# Tuning a helical minibinder against ribosomal protein uL18

The target was uL18, a protein of the large ribosomal subunit. Its binding site was a face of beta strands bordered by loops, with exposed hydrophobic side chains in the middle and charged ones around the edge.

Target sequence: MSIGKNVARLRRAKSTRVHIRKLGVPRLSVLRTGRHLYAQIFTADGSKVIAAANTLQSQVKDGLKNGKNSLAATKVGKLIAERAKAVGVDRIAFDRSGYLYHGRIKILADAARDAGLKF

The starting minibinder, 63 residues long: HESPEEARKRQALEYLIQILEQLKAAGKIDSEDFQELVEALQEKAPHMERPEELIPMFEEIKQ

The two are predicted to dock like this:
């Protein structure tokens, strides 16, 4: 639907054409379930995972204080950012197609920004 | 009628579900997580340009 798709495509074309960073804008992708949140960053060429974090991982589960998923979203956001920075990645594109930017998705994104990811 | 792009997305979703079945069989996720992940993938995949990008996320959990 719509004119907004063309504007977004033009913006992406400019980013792609700016190829100054042609290999250097990995994508942060998220998947949300009722009990868990999954995040990964993969390379701009689309097939290799640079970093991953999710609430199934014991490092995230052990840090939960009261079982609230918002705290888990914060931990996942911080962890994915720390893992990305450990391999030299600090600039990413956030892939939020299909999800509204609120709730656990927003909390994850805000935590990742607070930890130093740029998007 | 299903477009070629919709077919590609459906095939990616089917493969993702196969991976989730393998994770459940290996004890990496329980039945409730499996069902929630299937529902989440069915909800998200129509909105993604390349749902196959999620495959590595679950292949990593399998390891």
């Amino acid at each position: 639907m719509s004119i907004g798709k063309n504007v977004a495509r033009l913006r992406r074309a400019k980013s792609t054409r700016v190829h100054i960073r042609k290999l250097g804008v990995p994508r942060l992708s998220v998947l949300r379930t009722g009990r868990h949140l999954y995040a990964q960053i993969f390379t701009a060429d689309g097939s290799k995972v640079i970093a991953a974090a999710n609430t199934l991982q014991s490092q995230v589960k052990d840090g939960l204080k009261n079982g609230k998923n918002s705290l888990a979203a914060t931990k996942v956001g911080k962890l994915i950012a720390e893992r990305a920075k450990a391999v030299g990645v600090d600039r990413i594109a956030f892939d939020r197609s299909g999800y509204l930017y609120h709730g656990r998705i927003k909390i994850l994104a805000d935590a990742a920004r607070d930890a130093g990811l740029k998007f | 009628h299903e477009s070629p792009e919709e077919a590609r997305k459906r095939q990616a979703l089917e493969y993702l579900i196969q991976i989730l079945e393998q994770l459940k069989a290996a004890g990496k996720i329980d039945s409730e997580d499996f069902q929630e992940l299937v529902e989440a993938l069915q909800e998200k995949a129509p909105h993604m340009e390349r749902p196959e990008e999620l495959i590595p996320m679950f292949e990593e959990i399998k390891q």

All structures and binding effects described here came from computation, and none was measured. Each mutant was made from the best design so far, called the parent, and judged against it.

## Helix 2 and its neighbours

The first mutant was E32P/L37Y/L54K. In the parent, Glu32 formed a salt bridge with target Arg35, Leu37 rested against target Thr33 and Tyr38, and Leu54 just grazed target Ser29 and Gln40. For this mutant, the interface was predicted to bind worse. No reliable bound structure emerged, so the cause was uncertain, though proline could have disturbed the helix and tyrosine could have crowded the space that leucine filled.

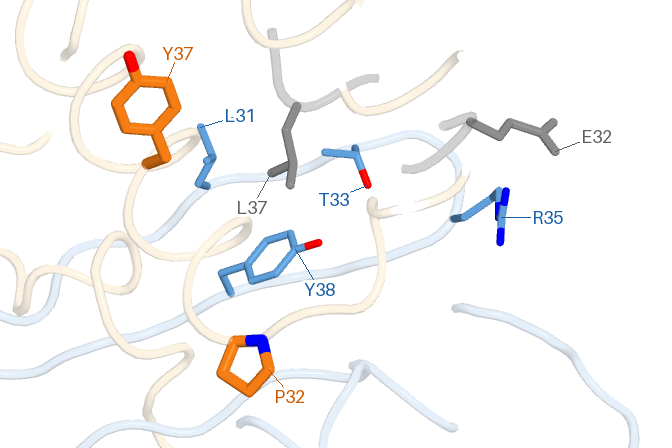
L37Y and E32P overlaid on the parent's pose, with old side chains in gray, new ones in orange, and target Leu31, Thr33, Arg35 and Tyr38 in blue. Here and below, any dashes link polar atoms that lie close in one sampled model; the text goes by what most predictions agree on, which may be fewer bonds.

L37F/K44Q/E49Q changed Leu37 again, along with Glu49, which had no consistent partner, and Lys44. That lysine hydrogen-bonded to the target backbone at Val30 and Ser97 and lay against target Leu31 and Tyr99. In the model, the mutant seemed to bind less strongly than the parent. Its placement was uncertain, but glutamine, shorter and uncharged, may have been unable to do both of lysine's jobs.

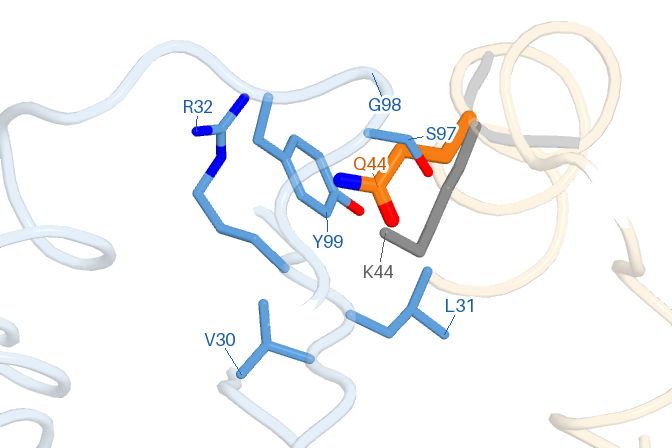
K44Q overlaid on the parent's pose, near target Val30, Leu31, Ser97 and Tyr99.

D30Q/L37V/K44L replaced the same leucine and lysine, plus Asp30, which paired with target Arg35. Predicted engagement of the target waned. There was no dependable complex to inspect. Chemically, the binder had given up a negative charge, some hydrophobic bulk and a hydrogen-bond donor, any of which could have mattered.

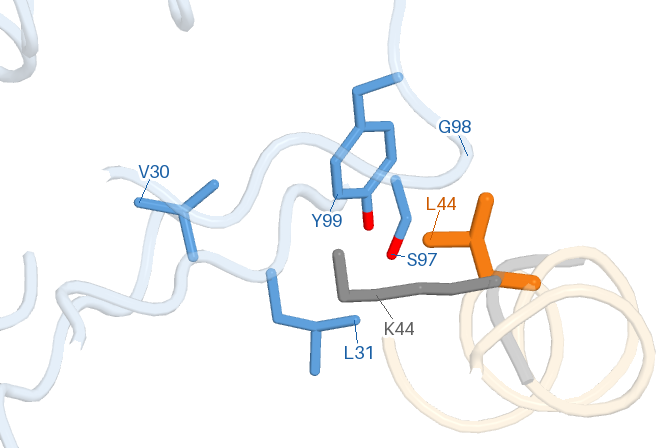
K44L superimposed on the parent, beside target Val30, Leu31, Ser97 and Tyr99.

## Helices 2 and 3 across the strands

In D33E/E53D/I61M, the original Asp33 bonded to target Arg35 and His36, and Ile61 leaned on target Tyr38. Binder Glu53 formed a salt bridge with target Arg27, touched Phe42 and made a backbone hydrogen bond to Gln40, but also sat near the target's like-charged Asp95. The predicted outcome was a loss of affinity. The new contacts could not be established. Both acid swaps kept their charge, so altered reach was one possible explanation.

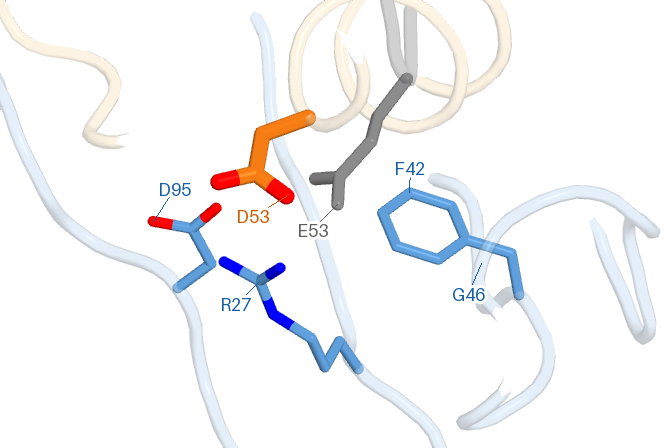
E53D overlaid on the parent's pose, among target Arg27, Phe42, Gly46 and Asp95.

K44L/E60K/I61V removed the hydrogen-bonding Lys44, reversed the charge of Glu60, which touched target Val49, and shortened Ile61 beside target Tyr38. The model estimated that this diminished binding, and it offered no trustworthy arrangement. Both mutants carrying Leu44 had now fared worse, which suggested a need for a polar tip there, although neither isolated that substitution.

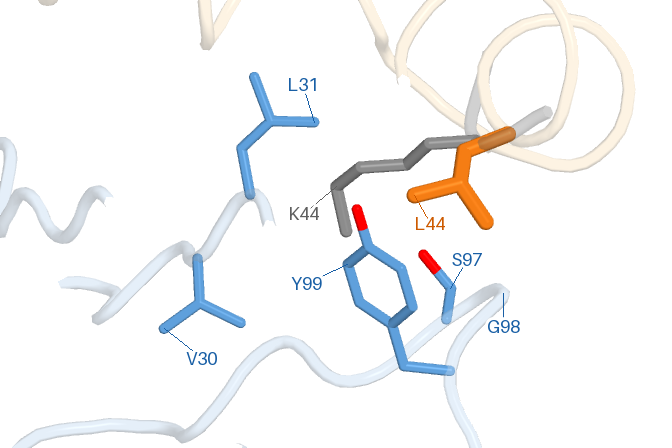
K44L laid onto the parent, with target Val30, Leu31 and Ser97 through Tyr99.

E32D/K44R/E53N altered the binder's Glu32 by target Arg35, Lys44 by the target backbone, and Glu53 by target Arg27. The prediction was a probable wash, and the parent stayed. Asp32 kept the salt bridge, Arg44 retained only the contact with target Tyr99, and Asn53 met target Gln40, Phe42 and Gly46. Elsewhere, binder Phe58 gained target Tyr38, while Met57 and Glu60 let go of target Gln40 and Val49, respectively. The salt bridge from position 53 appeared dispensable in this combination.

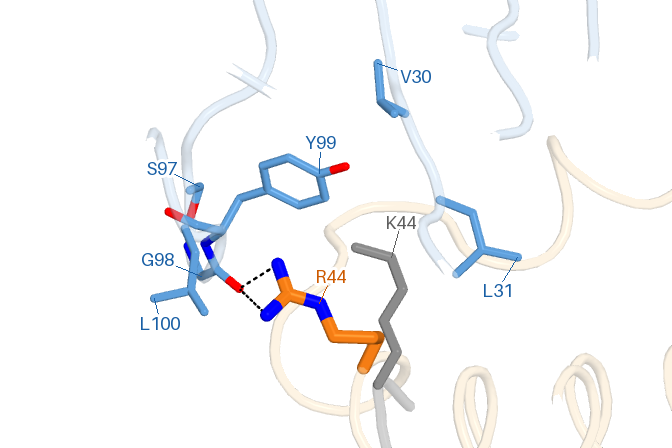
K44R with target Val30, Leu31, Ser97, Gly98 and Tyr99.

E36H/E53D/I61K replaced Glu36, which lay along the target loop from Thr33 to Arg35 and hydrogen-bonded to its backbone, together with Glu53 near target Arg27 and Ile61 on target Tyr38. The modelled interface bound worse. With no clear docking, I could only suspect that histidine fitted the loop poorly or that lysine was a bad match for a hydrophobic contact.

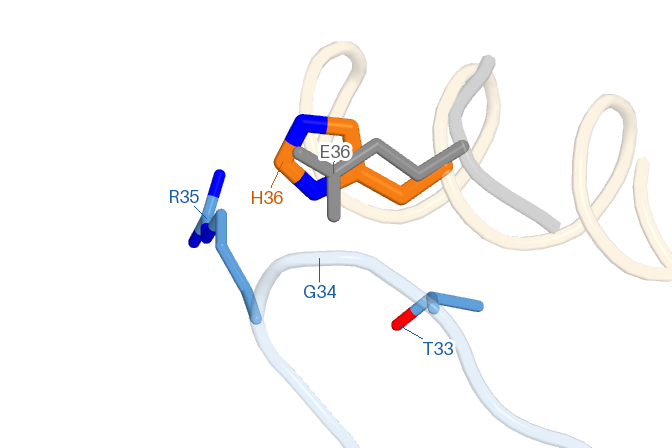
E36H overlaid on the parent's pose, next to target Thr33, Gly34 and Arg35.

E53L/F58L/I61L put leucines at positions whose target partners included Arg27, Leu31 and Tyr38, respectively. This mutant was expected to bind about as strongly as the parent and was not kept. Leu53 lay against target Phe42 and Gly46, Leu61 held on to target Tyr38, and Leu58 had no lasting contact. Binder Glu60 traded target Val49 for a hydrogen bond to Gln57, and binder Met57 lost its backbone bond to target Gln40. Again, position 53 did not seem to need an acid.

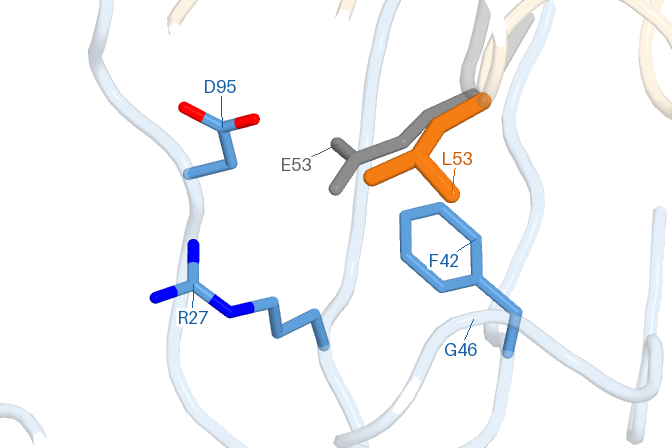
E53L among target Arg27, Phe42, Gly46 and Asp95.

I29V/D33S/E53D trimmed Ile29, which only brushed target Leu56, along with Asp33 and Glu53, the partners of target Arg35 and Arg27. Computed engagement weakened, leaving the new contacts unresolved. Serine could not have preserved Asp33's salt bridge. Every mutant with Asp53 had also done worse, but always alongside other plausible culprits.

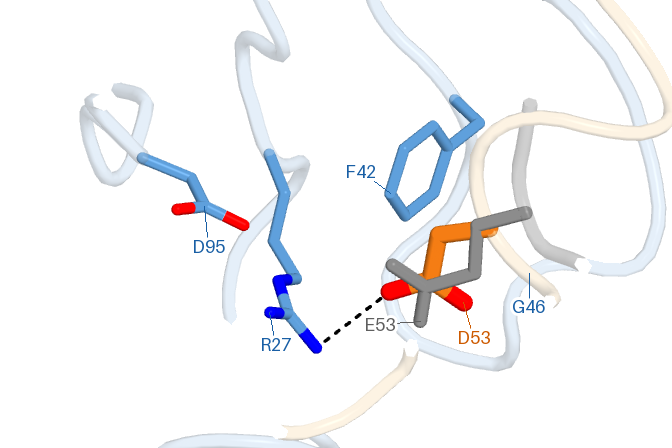
E53D beside target Arg27, Phe42, Gly46 and Asp95.

E32Y/L41Y/M57W introduced large aromatics where Glu32 met target Arg35, Leu41 covered target Leu31, and Met57 lay across target Tyr38 and Gln40. The predicted result was lower affinity. No convincing binding mode was found, perhaps because the rings at 41 and 57 overfilled spaces that were already occupied.

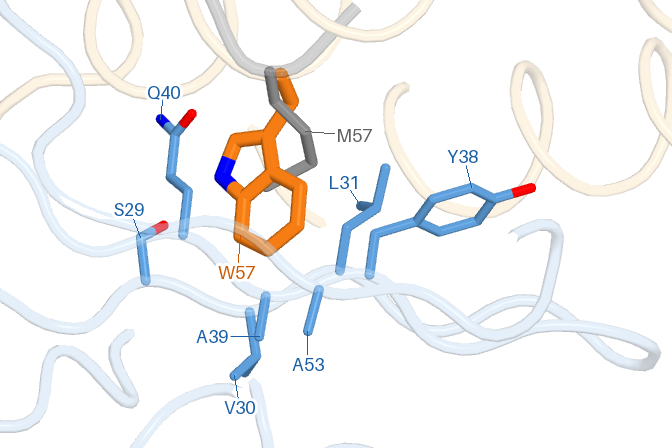
M57W superimposed on the parent, near target Leu31, Tyr38 and Gln40.

E32Q/E53R/L54F neutralized Glu32 beside target Arg35, reversed the charge of Glu53 near target Arg27 and Asp95, and enlarged Leu54, which scarcely reached target Ser29 and Gln40. The model estimated that this greatly boosted binding, and the mutant became the parent.

Phe54 now spread over target Ser29, Val30, Leu31 and Gln40. Arg53 kept the contacts with target Gln40 and Phe42 and added a hydrogen bond to the Gly46 backbone, while Gln32 still touched target Arg35. Along helix 2, Glu36 gained a bond to the backbone of target Gly34, His47 met target Ser97, and Lys44 left target Val30 and Leu31 while bonding to Gly98. My reading was that the phenyl ring filled an underused space over the strands, with arginine perhaps also relieving repulsion from target Asp95. Their separate contributions were not tested.

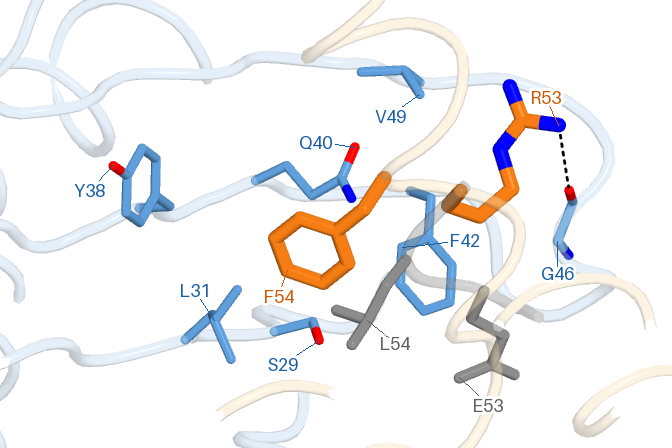
E53R and L54F with target Ser29, Leu31, Gln40, Phe42 and Gly46.

L41Y/F54M/I61L exchanged that ring for methionine and also changed Leu41, on target Leu31, and Ile61, which in this parent rested on target Leu56. The prediction was a probable impairment, and a large one. Met54 reached only target Leu31, and Tyr41 and Leu61 made merely glancing contacts. Binder His47, Met48 and Arg50 also lost packing. Hydrophobic character alone was apparently insufficient without the right shape.

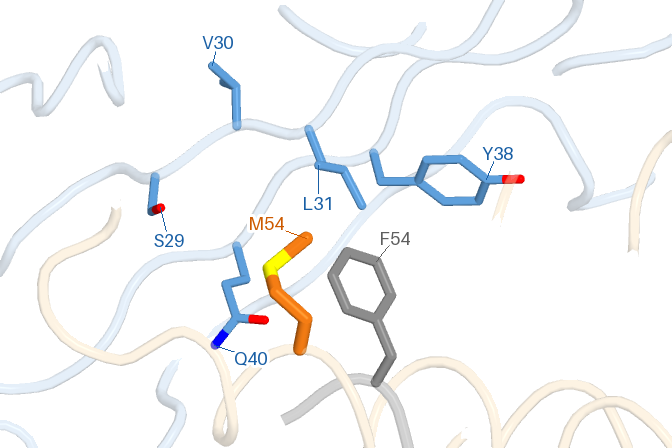
F54M over target Ser29, Val30, Leu31, Tyr38 and Gln40.

## The target loop around Arg35

D30W/Q32F/L37F placed aromatics at Asp30 and Gln32, both partners of target Arg35, and at Leu37, against target Thr33 and Tyr38. This interface was predicted to bind far worse, and its geometry remained unsettled. Losing the Asp30 salt bridge and crowding the loop were both reasonable explanations.

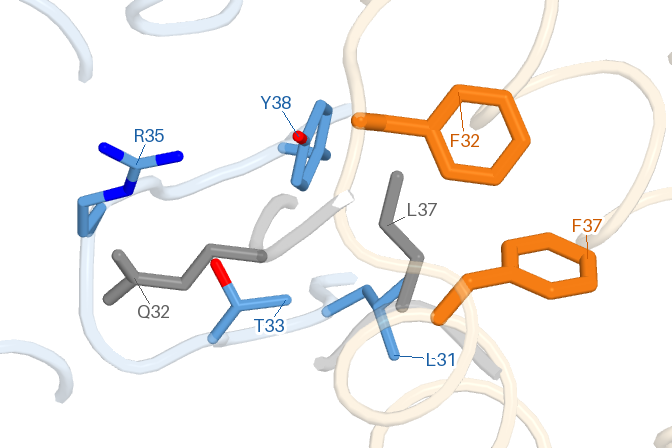
Q32F and L37F overlaid on the parent's pose, with target Leu31, Thr33, Arg35 and Tyr38.

Q32H/E36Q/H47L changed Gln32 on target Arg35, His47 on target Ser97, and Glu36, which touched target Thr33 and bonded to the backbone of Gly34 and Arg35. In the model, it seemed to bind more strongly than the parent, and all three substitutions were carried forward. His32 added a hydrogen bond to target Arg35 while still lying against it. Gln36 kept target Thr33 and Gly34 but lost the Arg35 backbone bond, and Leu47 stayed on target Ser97. The histidine's new bond may have helped, though the contacts did not fully explain the gain.

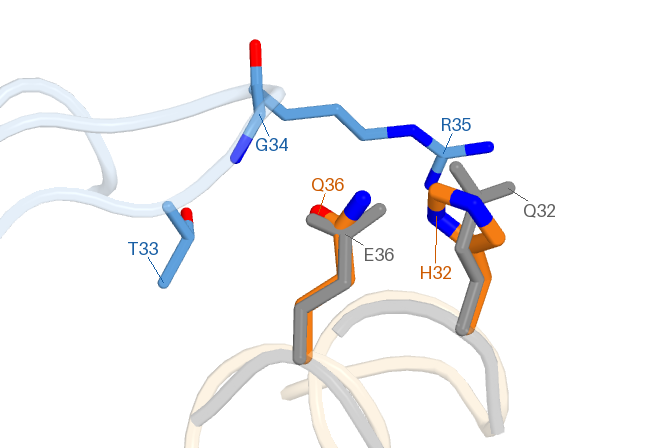
E36Q and Q32H along target Thr33, Gly34 and Arg35.

## The binder's connecting loop and the start of helix 3

Q36R/E49L/R50L replaced Gln36, by target Thr33 and Gly34, and two loop residues. In this parent, Glu49 formed a salt bridge with target Arg27 and a backbone hydrogen bond to Asp95. Binder Arg50 lay on target Phe42 and Gly46 and bonded to the Asp45 backbone. Predicted engagement fell sharply, with no credible complex. Leucine side chains could not have supplied those polar interactions, and Arg36 may have been repelled by target Arg35.

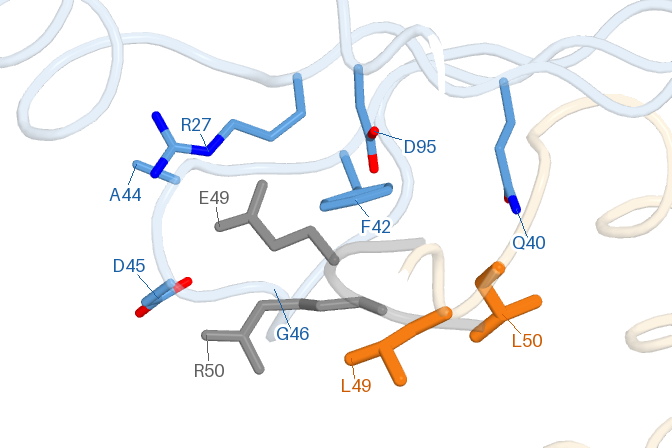
E49L and R50L laid onto the parent, near target Arg27, Phe42, Asp45, Gly46 and Asp95.

I19L/R53E/F54L altered Ile19, which had no regular target contact, and restored the starting residues at Arg53, by target Phe42 and Gly46, and Phe54, over the strands. The predicted outcome was a large loss of affinity. No firm placement was obtained, but the result supported the inference that Arg53, Phe54 or both had driven their earlier gain.

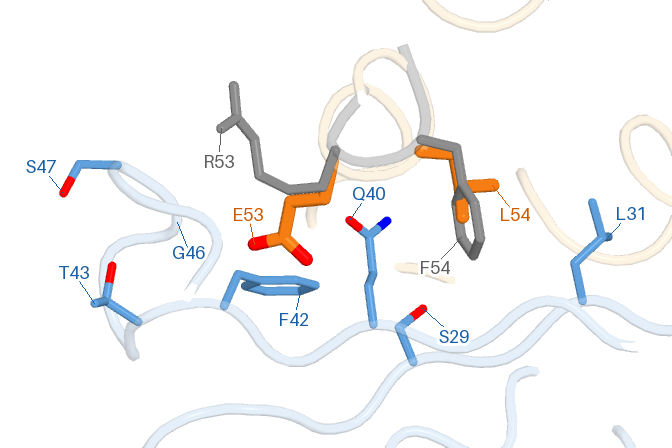
R53E and F54L superimposed on the parent, with target Ser29, Leu31, Gln40, Phe42 and Gly46.

## The whole interface

The best design carried E32H/E36Q/H47L/E53R/L54F relative to the start. It was predicted to bind far better than the starting binder, with a confidently modelled interface.

Final sequence: HESPEEARKRQALEYLIQILEQLKAAGKIDSHDFQQLVEALQEKAPLMERPERFIPMFEEIKQ

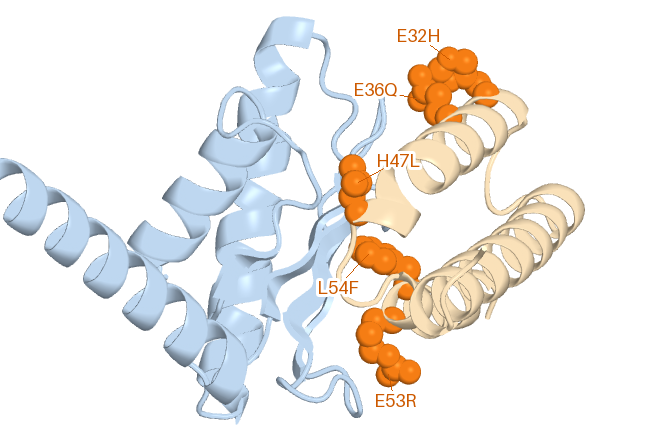
The final complex, with the target in pale blue, the binder in pale orange, and side chains that differ from the start as orange spheres.

The predictions favored a closely fitted hydrophobic centre. Binder Phe54 covered the target strands from Ser29 and Leu31 across to Tyr38 and Gln40, supported by binder Leu37, Leu41, Met48, Met57 and Phe58. The strongest evidence was for phenylalanine at 54 together with arginine at 53, which reached the backbone of target Gly46.

Around that centre, they favored specific polar partners. Target Arg35 was met by aspartates at binder positions 30 and 33 and a histidine at 32, with glutamine at 36 bonding to the same loop. Binder Lys44 and Arg50 donated hydrogen bonds to target loop backbones, and Glu49 paired with target Arg27.

The changes to avoid, each seen only in combination with others, were resizing Leu37, putting tyrosine at 41, replacing Phe54 with a nonaromatic residue, placing aspartate at 53, and stripping the charges from binder positions 30, 33, 44, 49 and 50. Added bulk looked most useful where the starting side chain fell short of the target's surface.